The starting design was a 124-residue nanobody modelled against the Pcc1-like subunit of the KEOPS complex from Euryarchaeota.

Target sequence: MIKMDRKIKLKIYTPNKDIVYKALKMEIDSAPYKKTSTIFENNEDFLYLQISSKDLSALRGTFNSYMNWLKVIMENLDE

Starting nanobody: QVQLQESGGGLVQAGGSLKLSCTASGLTSDRYILGWFRQIARKKREFVASIVSIDGSTNYLDSVKGRFIISRDDAKNTLYLQMNSLKPEDTAVYYCAALVFILDSGGRQPYFYWGQGTQVTVSS

Backbone model:
Amino acid sequence: MIKMDRKIKLKIYTPNKDIVYKALKMEIDSAPYKKTSTIFENNEDFLYLQISSKDLSALRGTFNSYMNWLKVIMENLDE
Amino acid sequence: QVQLQESGGGLVQAGGSLKLSCTASGLTSDRYILGWFRQIARKKREFVASIVSIDGSTNYLDSVKGRFIISRDDAKNTLYLQMNSLKPEDTAVYYCAALVFILDSGGRQPYFYWGQGTQVTVSS
């Protein structure tokens, strides 16, 4: 049996890196952790986001949620 | 539906202090970030300070660190910005803002709300 997770890895470049990080981090840390795990880091040059799951539907759903959150935050920061 | 109302702006001499207030109504979630932005005439709004609801962590624009202090009073649903050692370049319209995550039919969704702004003018 294969036990490896499927992963999505993103680098996010934004002039508002610290604000975007804090806004997303609050929700990522408190989101239900049923079938996905998330790594979210504020690196020197970019935000790093990694989503892992054995369940492809869960992986896609979590990714879509994070992208919608990011969209709303960035739009209101005039990006 | 969240509503934000700023107060406390005005005219102050350089080196002086002001304290801005923002009363928030309609906050039905305990998961939000409150903040201050400012807009200098003919420029884009810029971030000034924020505070996270769940842990109280703050973030500041580099040019205001050590001079401005963001805080909140949960009992009054009020956000504050204590502005010290004010400089003419701090002259702007200051806006209160809230990013709120609300559970709806599509899951938890972010909503961004803005106040109408309060003018701060710092004279030389």

Residues are numbered sequentially along each chain, without an antibody numbering scheme. All structures were computer models, and every effect on binding was predicted from them rather than measured.

The nanobody lay across a largely helical face. Its CDR1 and CDR2 loops covered the target's Lys22, Ala23 and Met26, with nanobody Arg31 forming a salt bridge to Glu27. CDR3 stretched from the target's Ala23 and Glu27 across to Trp69, Val72, Ile73 and Asn76. From the framework, Phe47 rested on target Ile19 and Phe37 on Leu77, while Trp114 hydrogen-bonded to Asn76. This design served as the initial running best, and all swaps were made in the nanobody.

Leu99Val + Phe112Gln underperformed the start by a wide margin in silico. In CDR3, Leu99 had packed against the target's Ala23 and Ile73, and Phe112 against Asn76. The variant had no reliable pose. Shortening one side chain and making the other polar may have weakened the packing, but the effects could not be separated.

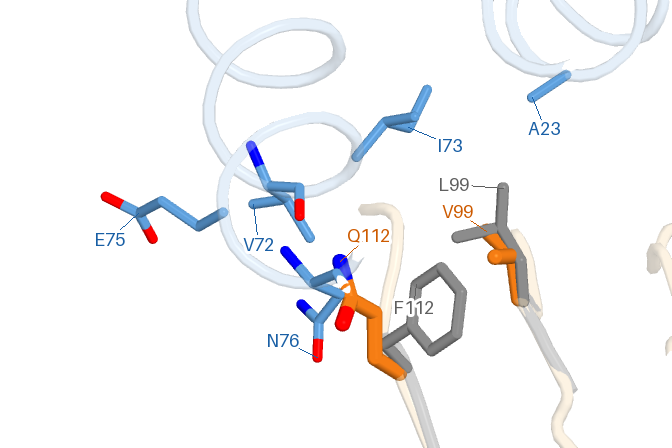
Leu99Val + Phe112Gln laid onto the earlier pose near target Ala23, Ile73 and Asn76, with old side chains gray, new ones orange and target residues blue. Each close-up shows one of several predicted models, with close polar atoms joined by dashes; the text follows the consensus of the predictions, so the two can differ.

Tyr32His + Phe112Leu also fell far short in silico. Tyr32, in CDR1, had only grazed the target's Met26. Leucine kept position 112 nonpolar but lacked the flat ring that had lain against Asn76. The complex could not be modelled with confidence, and either swap might have been responsible.

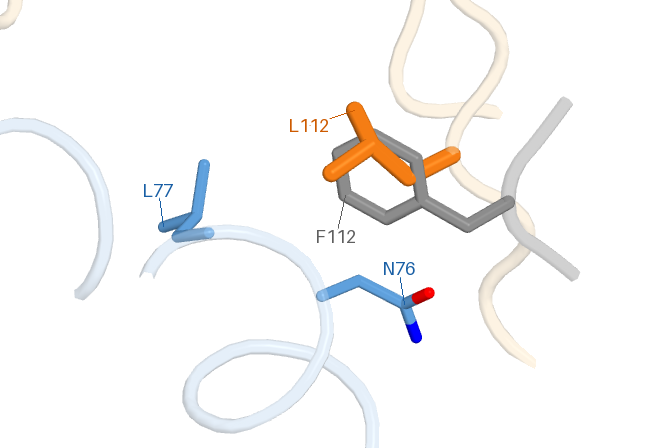
Phe112Leu beside target Asn76 and Leu77.

Phe112Tyr alone heavily underperformed in silico. It added just a hydroxyl to the ring beside target Asn76, yet no dependable pose emerged. The site may have had little room for that group, or no partner for it.

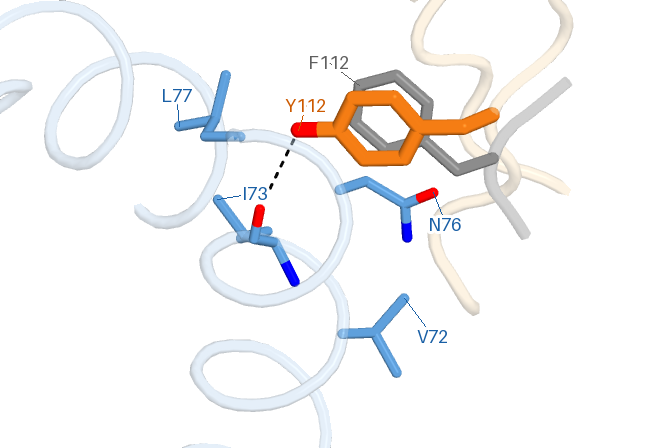
Phe112Tyr among target Val72, Ile73, Asn76 and Leu77.

Val52Trp + Pro110Trp lagged far behind the running best in silico. Val52, in CDR2, had rested on target Met26, and Pro110, in CDR3, on Trp69 and Val72. Large indole rings could have crowded either site, although the uncertain placement of the variant left this unconfirmed.

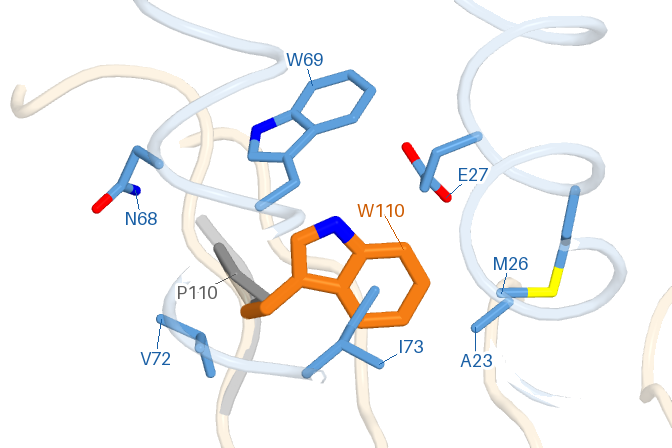
Pro110Trp laid onto the earlier pose near target Asn68, Trp69 and Val72.

With Ile33Arg, the design underperformed severely in silico. This CDR1 isoleucine had packed against the target's Ala23 and Met26, and the variant found no convincing pose. A long, charged side chain was probably a poor match for that nonpolar patch.

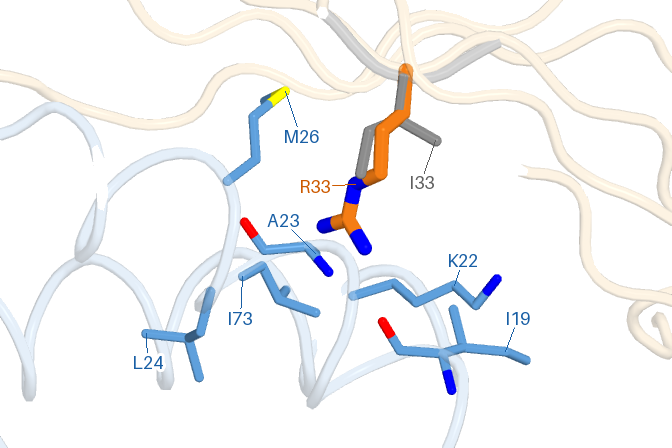
Ile33Arg laid onto the earlier pose near target Lys22, Ala23 and Met26.

Phe101Tyr + Pro110Val likewise fared far worse in silico. Phe101, in CDR3, had sat against target Met26, Glu27 and Trp69. The swaps added a hydroxyl there and removed the backbone constraint of the proline beside Trp69 and Val72. With no trustworthy model, neither could be singled out.

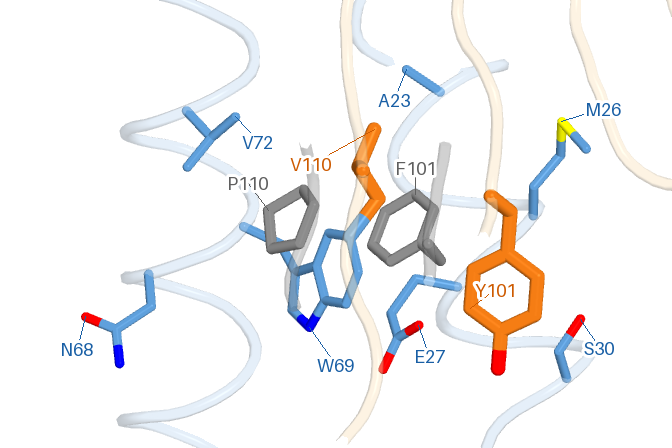
Phe101Tyr + Pro110Val near target Met26, Glu27, Trp69 and Val72.

Phe112Asp produced another large drop in silico. A short carboxylate replaced the ring that had packed on target Asn76, and the pose became uncertain. Lost packing and the cost of shielding a charge from water were both plausible causes.

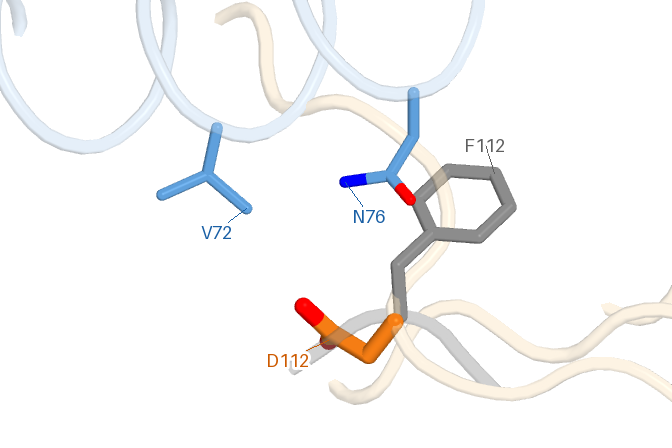
Phe112Asp laid onto the earlier pose beside target Val72 and Asn76.

Arg108Leu underperformed in silico, plainly but less steeply. This CDR3 arginine had packed against target Glu27 and Ala31, formed a salt bridge with Glu27, and made a backbone hydrogen bond to Trp69. The variant could not be placed reliably. Leucine cannot pair with a carboxylate, so this version of CDR3 may have depended on its charge near Glu27.

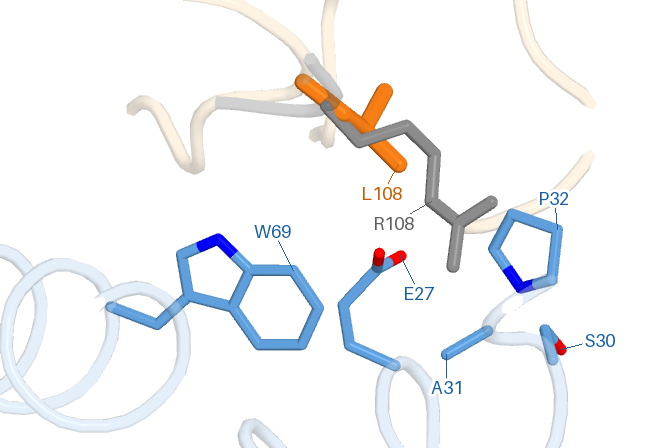
Arg108Leu near target Glu27, Ala31 and Trp69.

Ser50Leu outperformed the start in silico and became the running best. The small CDR2 serine had made no lasting contact, whereas leucine reached the target's Ile19 and Lys22. It probably filled unused space, since both isoleucine and the hydrocarbon stem of lysine offer nonpolar surface.

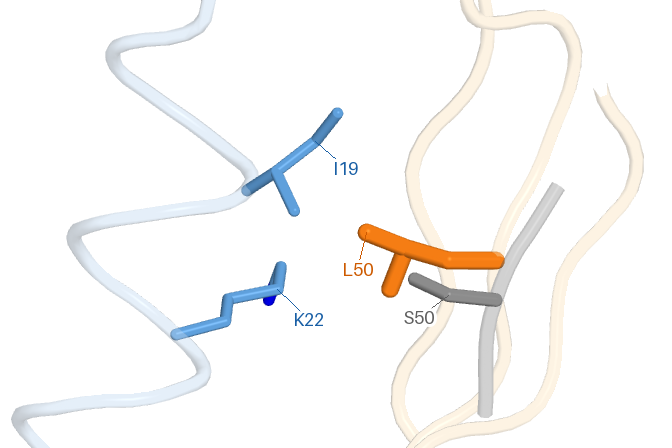
Ser50Leu beside target Ile19 and Lys22.

Phe112Tyr, now combined with Leu50, again underperformed by a large margin in silico. As before, altering the ring against target Asn76 left no credible pose. The added packing in CDR2 evidently did not compensate for the hydroxyl.

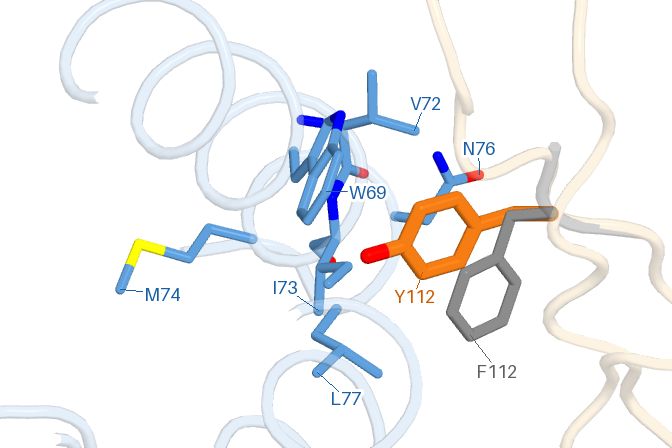
Phe112Tyr laid onto the earlier pose near target Ile73, Asn76 and Leu77.

Ile54Tyr roughly matched the running best in silico and was not kept. Both side chains at this CDR2 position packed against target Met26. The larger ring found no new partner, which may explain why it added nothing.

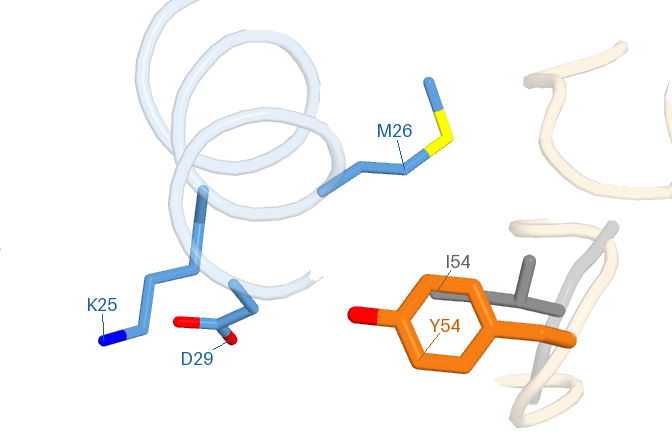
Ile54Tyr near target Lys25, Met26 and Asp29.

Thr58Asp made little difference in silico and was also set aside. Threonine and aspartate alike only brushed the target's Lys22 from CDR2. No salt bridge formed, so the new charge was presumably too peripheral to matter.

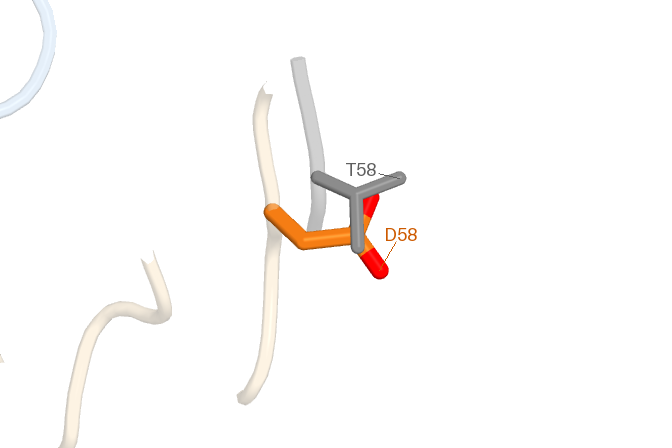
Thr58Asp, with no target residue close enough to be drawn.

Leu99Asn underperformed the running best in silico. Leucine had packed against target Ala23 and Ile73, but asparagine lost Ile73 and scarcely reached Ala23. This single swap suggested that the site needed a nonpolar side chain of sufficient reach, a reading also compatible with the earlier valine variant.

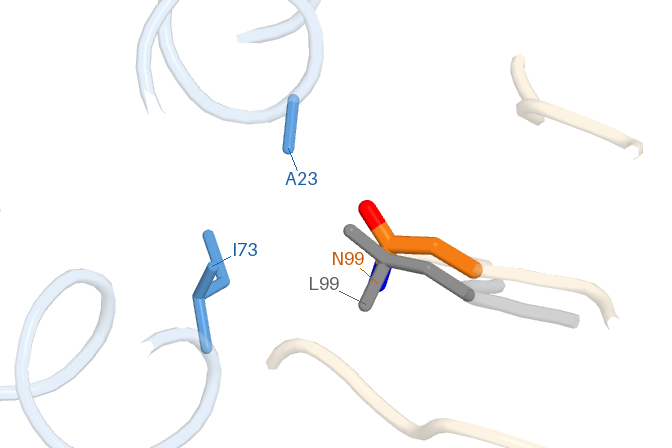
Leu99Asn beside target Ala23 and Ile73.

Phe101Leu + Pro110Arg greatly outperformed the running best in silico and took its place. Leu101 kept the contacts with target Met26 and Glu27 but gave up Trp69. Where proline had simply rested on Trp69 and Val72, Arg110 formed a salt bridge with Glu27, hydrogen-bonded to the side chain and backbone of Ser65, and packed along Asn68 and Trp69.

Elsewhere, nanobody Leu99 shifted from target Ala23 to Ile19 and Trp69, while Ile54 left Met26 and Asn59 left Lys22. Arginine's long stem and charged tip seemed well suited to this mix of aromatic and polar partners. The smaller Leu101 might have made room for it, however, so the gain belonged to the pair.

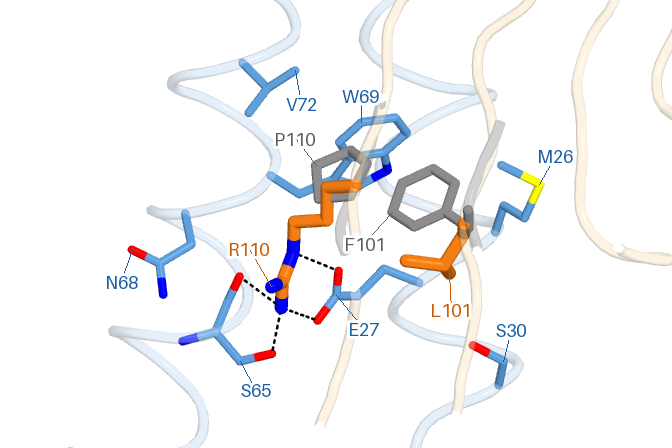
Phe101Leu + Pro110Arg among target Met26, Glu27, Ser65, Asn68 and Trp69.

Leu103Phe performed about level with the new running best in silico and was not adopted. The CDR3 leucine had made only glancing contact with target Ser30. Phenylalanine packed against it, and nanobody Arg31 gained a hydrogen bond to the same serine, so the contacts did not explain the flat result.

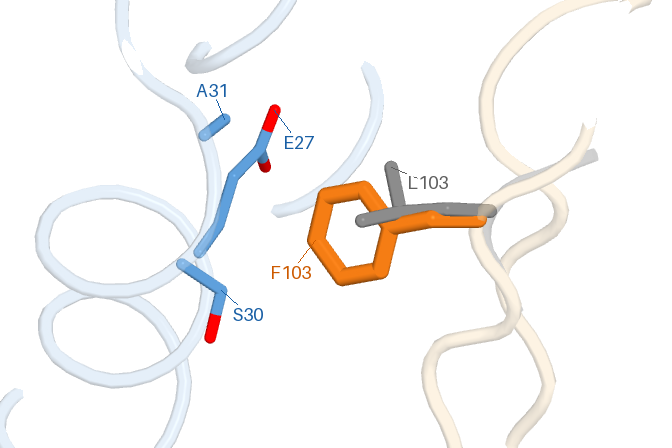
Leu103Phe near target Glu27, Ser30 and Ala31.

Leu50Asn + Phe112Trp underperformed sharply in silico. Leu50 had covered target Ile19 and Lys22, and Phe112 by now nestled against Ile73 and Leu77 as well as Asn76. The variant yielded no reliable complex. A polar amide at one site or an oversized ring at the other could have disrupted the packing.

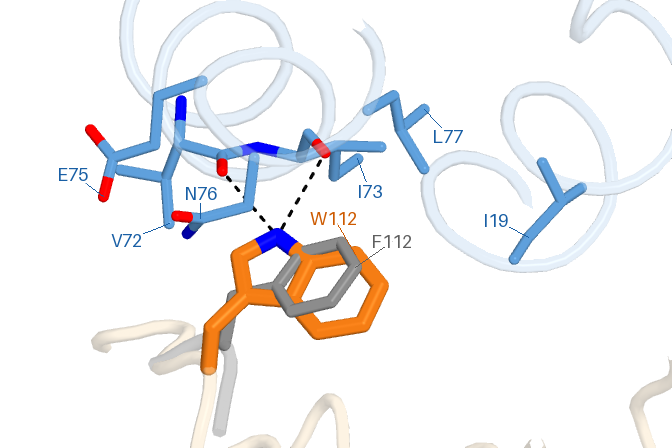
Phe112Trp near target Ile73, Asn76 and Leu77.

Asn59Arg + Arg110Ile trailed the running best by a long way in silico. Asn59, in CDR2, had lain against target Asp18, a possible partner for arginine, but the pose was too uncertain to show any pairing. Isoleucine at 110 could not reproduce the bonds to Glu27 and Ser65. Their loss was a likely cause, although the swaps were not tested apart.

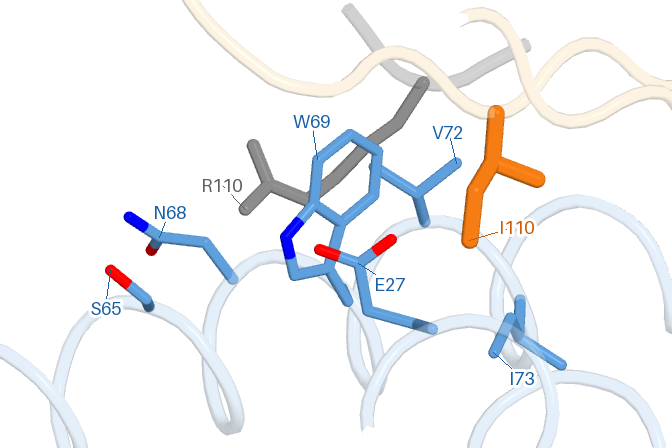
Arg110Ile near target Glu27, Ser65, Asn68 and Trp69.

Arg108Ile outperformed the running best in silico and was carried forward. Isoleucine still packed against target Glu27 but gave up the salt bridge to it and the hydrogen bonds that Arg108 had been making to Ser30. Nanobody Arg31 now hydrogen-bonded to Ser30, and Leu103 packed against it.

Unlike the earlier leucine swap, this one was made with Arg110 already pairing with Glu27, so the charge at 108 may have become dispensable. Because both the side chain and the background differed, isoleucine's branched shape could also have contributed.

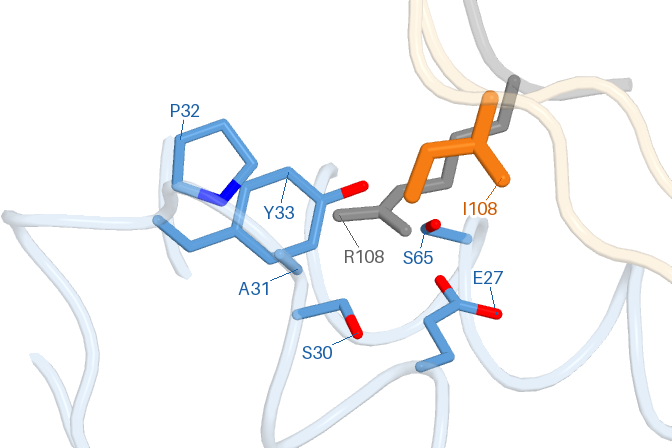
Arg108Ile near target Glu27, Ser30 and Ala31.

Val100Ile + Phe112Thr underperformed markedly in silico, falling far below the running best. Val100, in CDR3, had been only lightly in touch with target Trp69, whereas Phe112 had packed against Ile73, Asn76 and Leu77. No secure pose remained. The small, polar threonine was the likelier cause, given the single swaps at 112, but Ile100 could not be cleared.

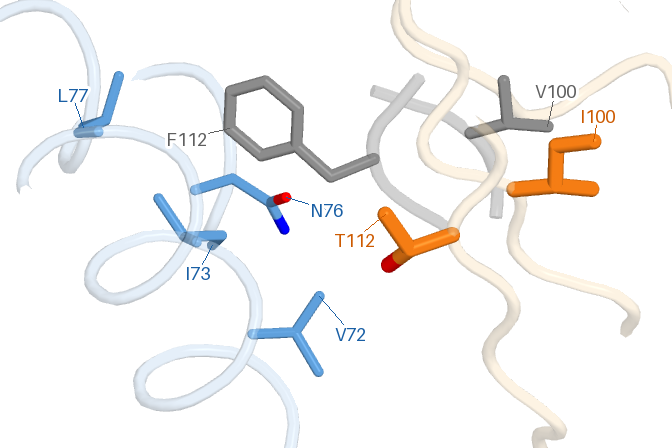
Phe112Thr near target Val72, Ile73, Asn76 and Leu77.

The best design overall carried Ser50Leu + Phe101Leu + Arg108Ile + Pro110Arg. It far outperformed the start in silico, and its interface was predicted with confidence.

Final nanobody: QVQLQESGGGLVQAGGSLKLSCTASGLTSDRYILGWFRQIARKKREFVALIVSIDGSTNYLDSVKGRFIISRDDAKNTLYLQMNSLKPEDTAVYYCAALVLILDSGGIQRYFYWGQGTQVTVSS

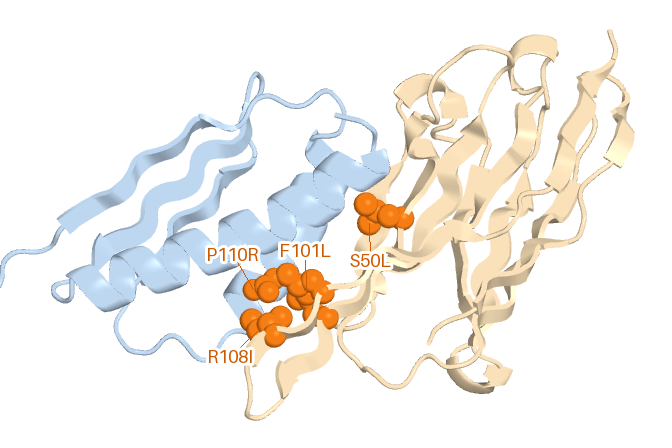
The whole final complex, with the target pale blue, the nanobody pale orange and side chains that differ from the start as orange spheres.

Taken together, the predictions favored nonpolar coverage of the target's helices. Nanobody Leu50 suited target Ile19 and Lys22, Ile33 covered Lys22, Ala23 and Met26, and Leu99 lay against Ile19 and Trp69. Phenylalanine was preferred at 112, against Ile73, Asn76 and Leu77: every variant that replaced it fared far worse, including the single swaps to tyrosine and aspartate. Framework Phe37, Phe47 and Trp114 completed this surface but were never varied.

For the target's Glu27 and Ser65, the models favored arginine at nanobody position 110, accompanied by leucine at 101. With that pair present, isoleucine served better than arginine at 108. The predictions argued against putting charged or polar side chains at 33, 99 or 112, and against leaving CDR3 without a positive partner for Glu27. The swaps tried at 54, 58 and 103 offered no predicted benefit.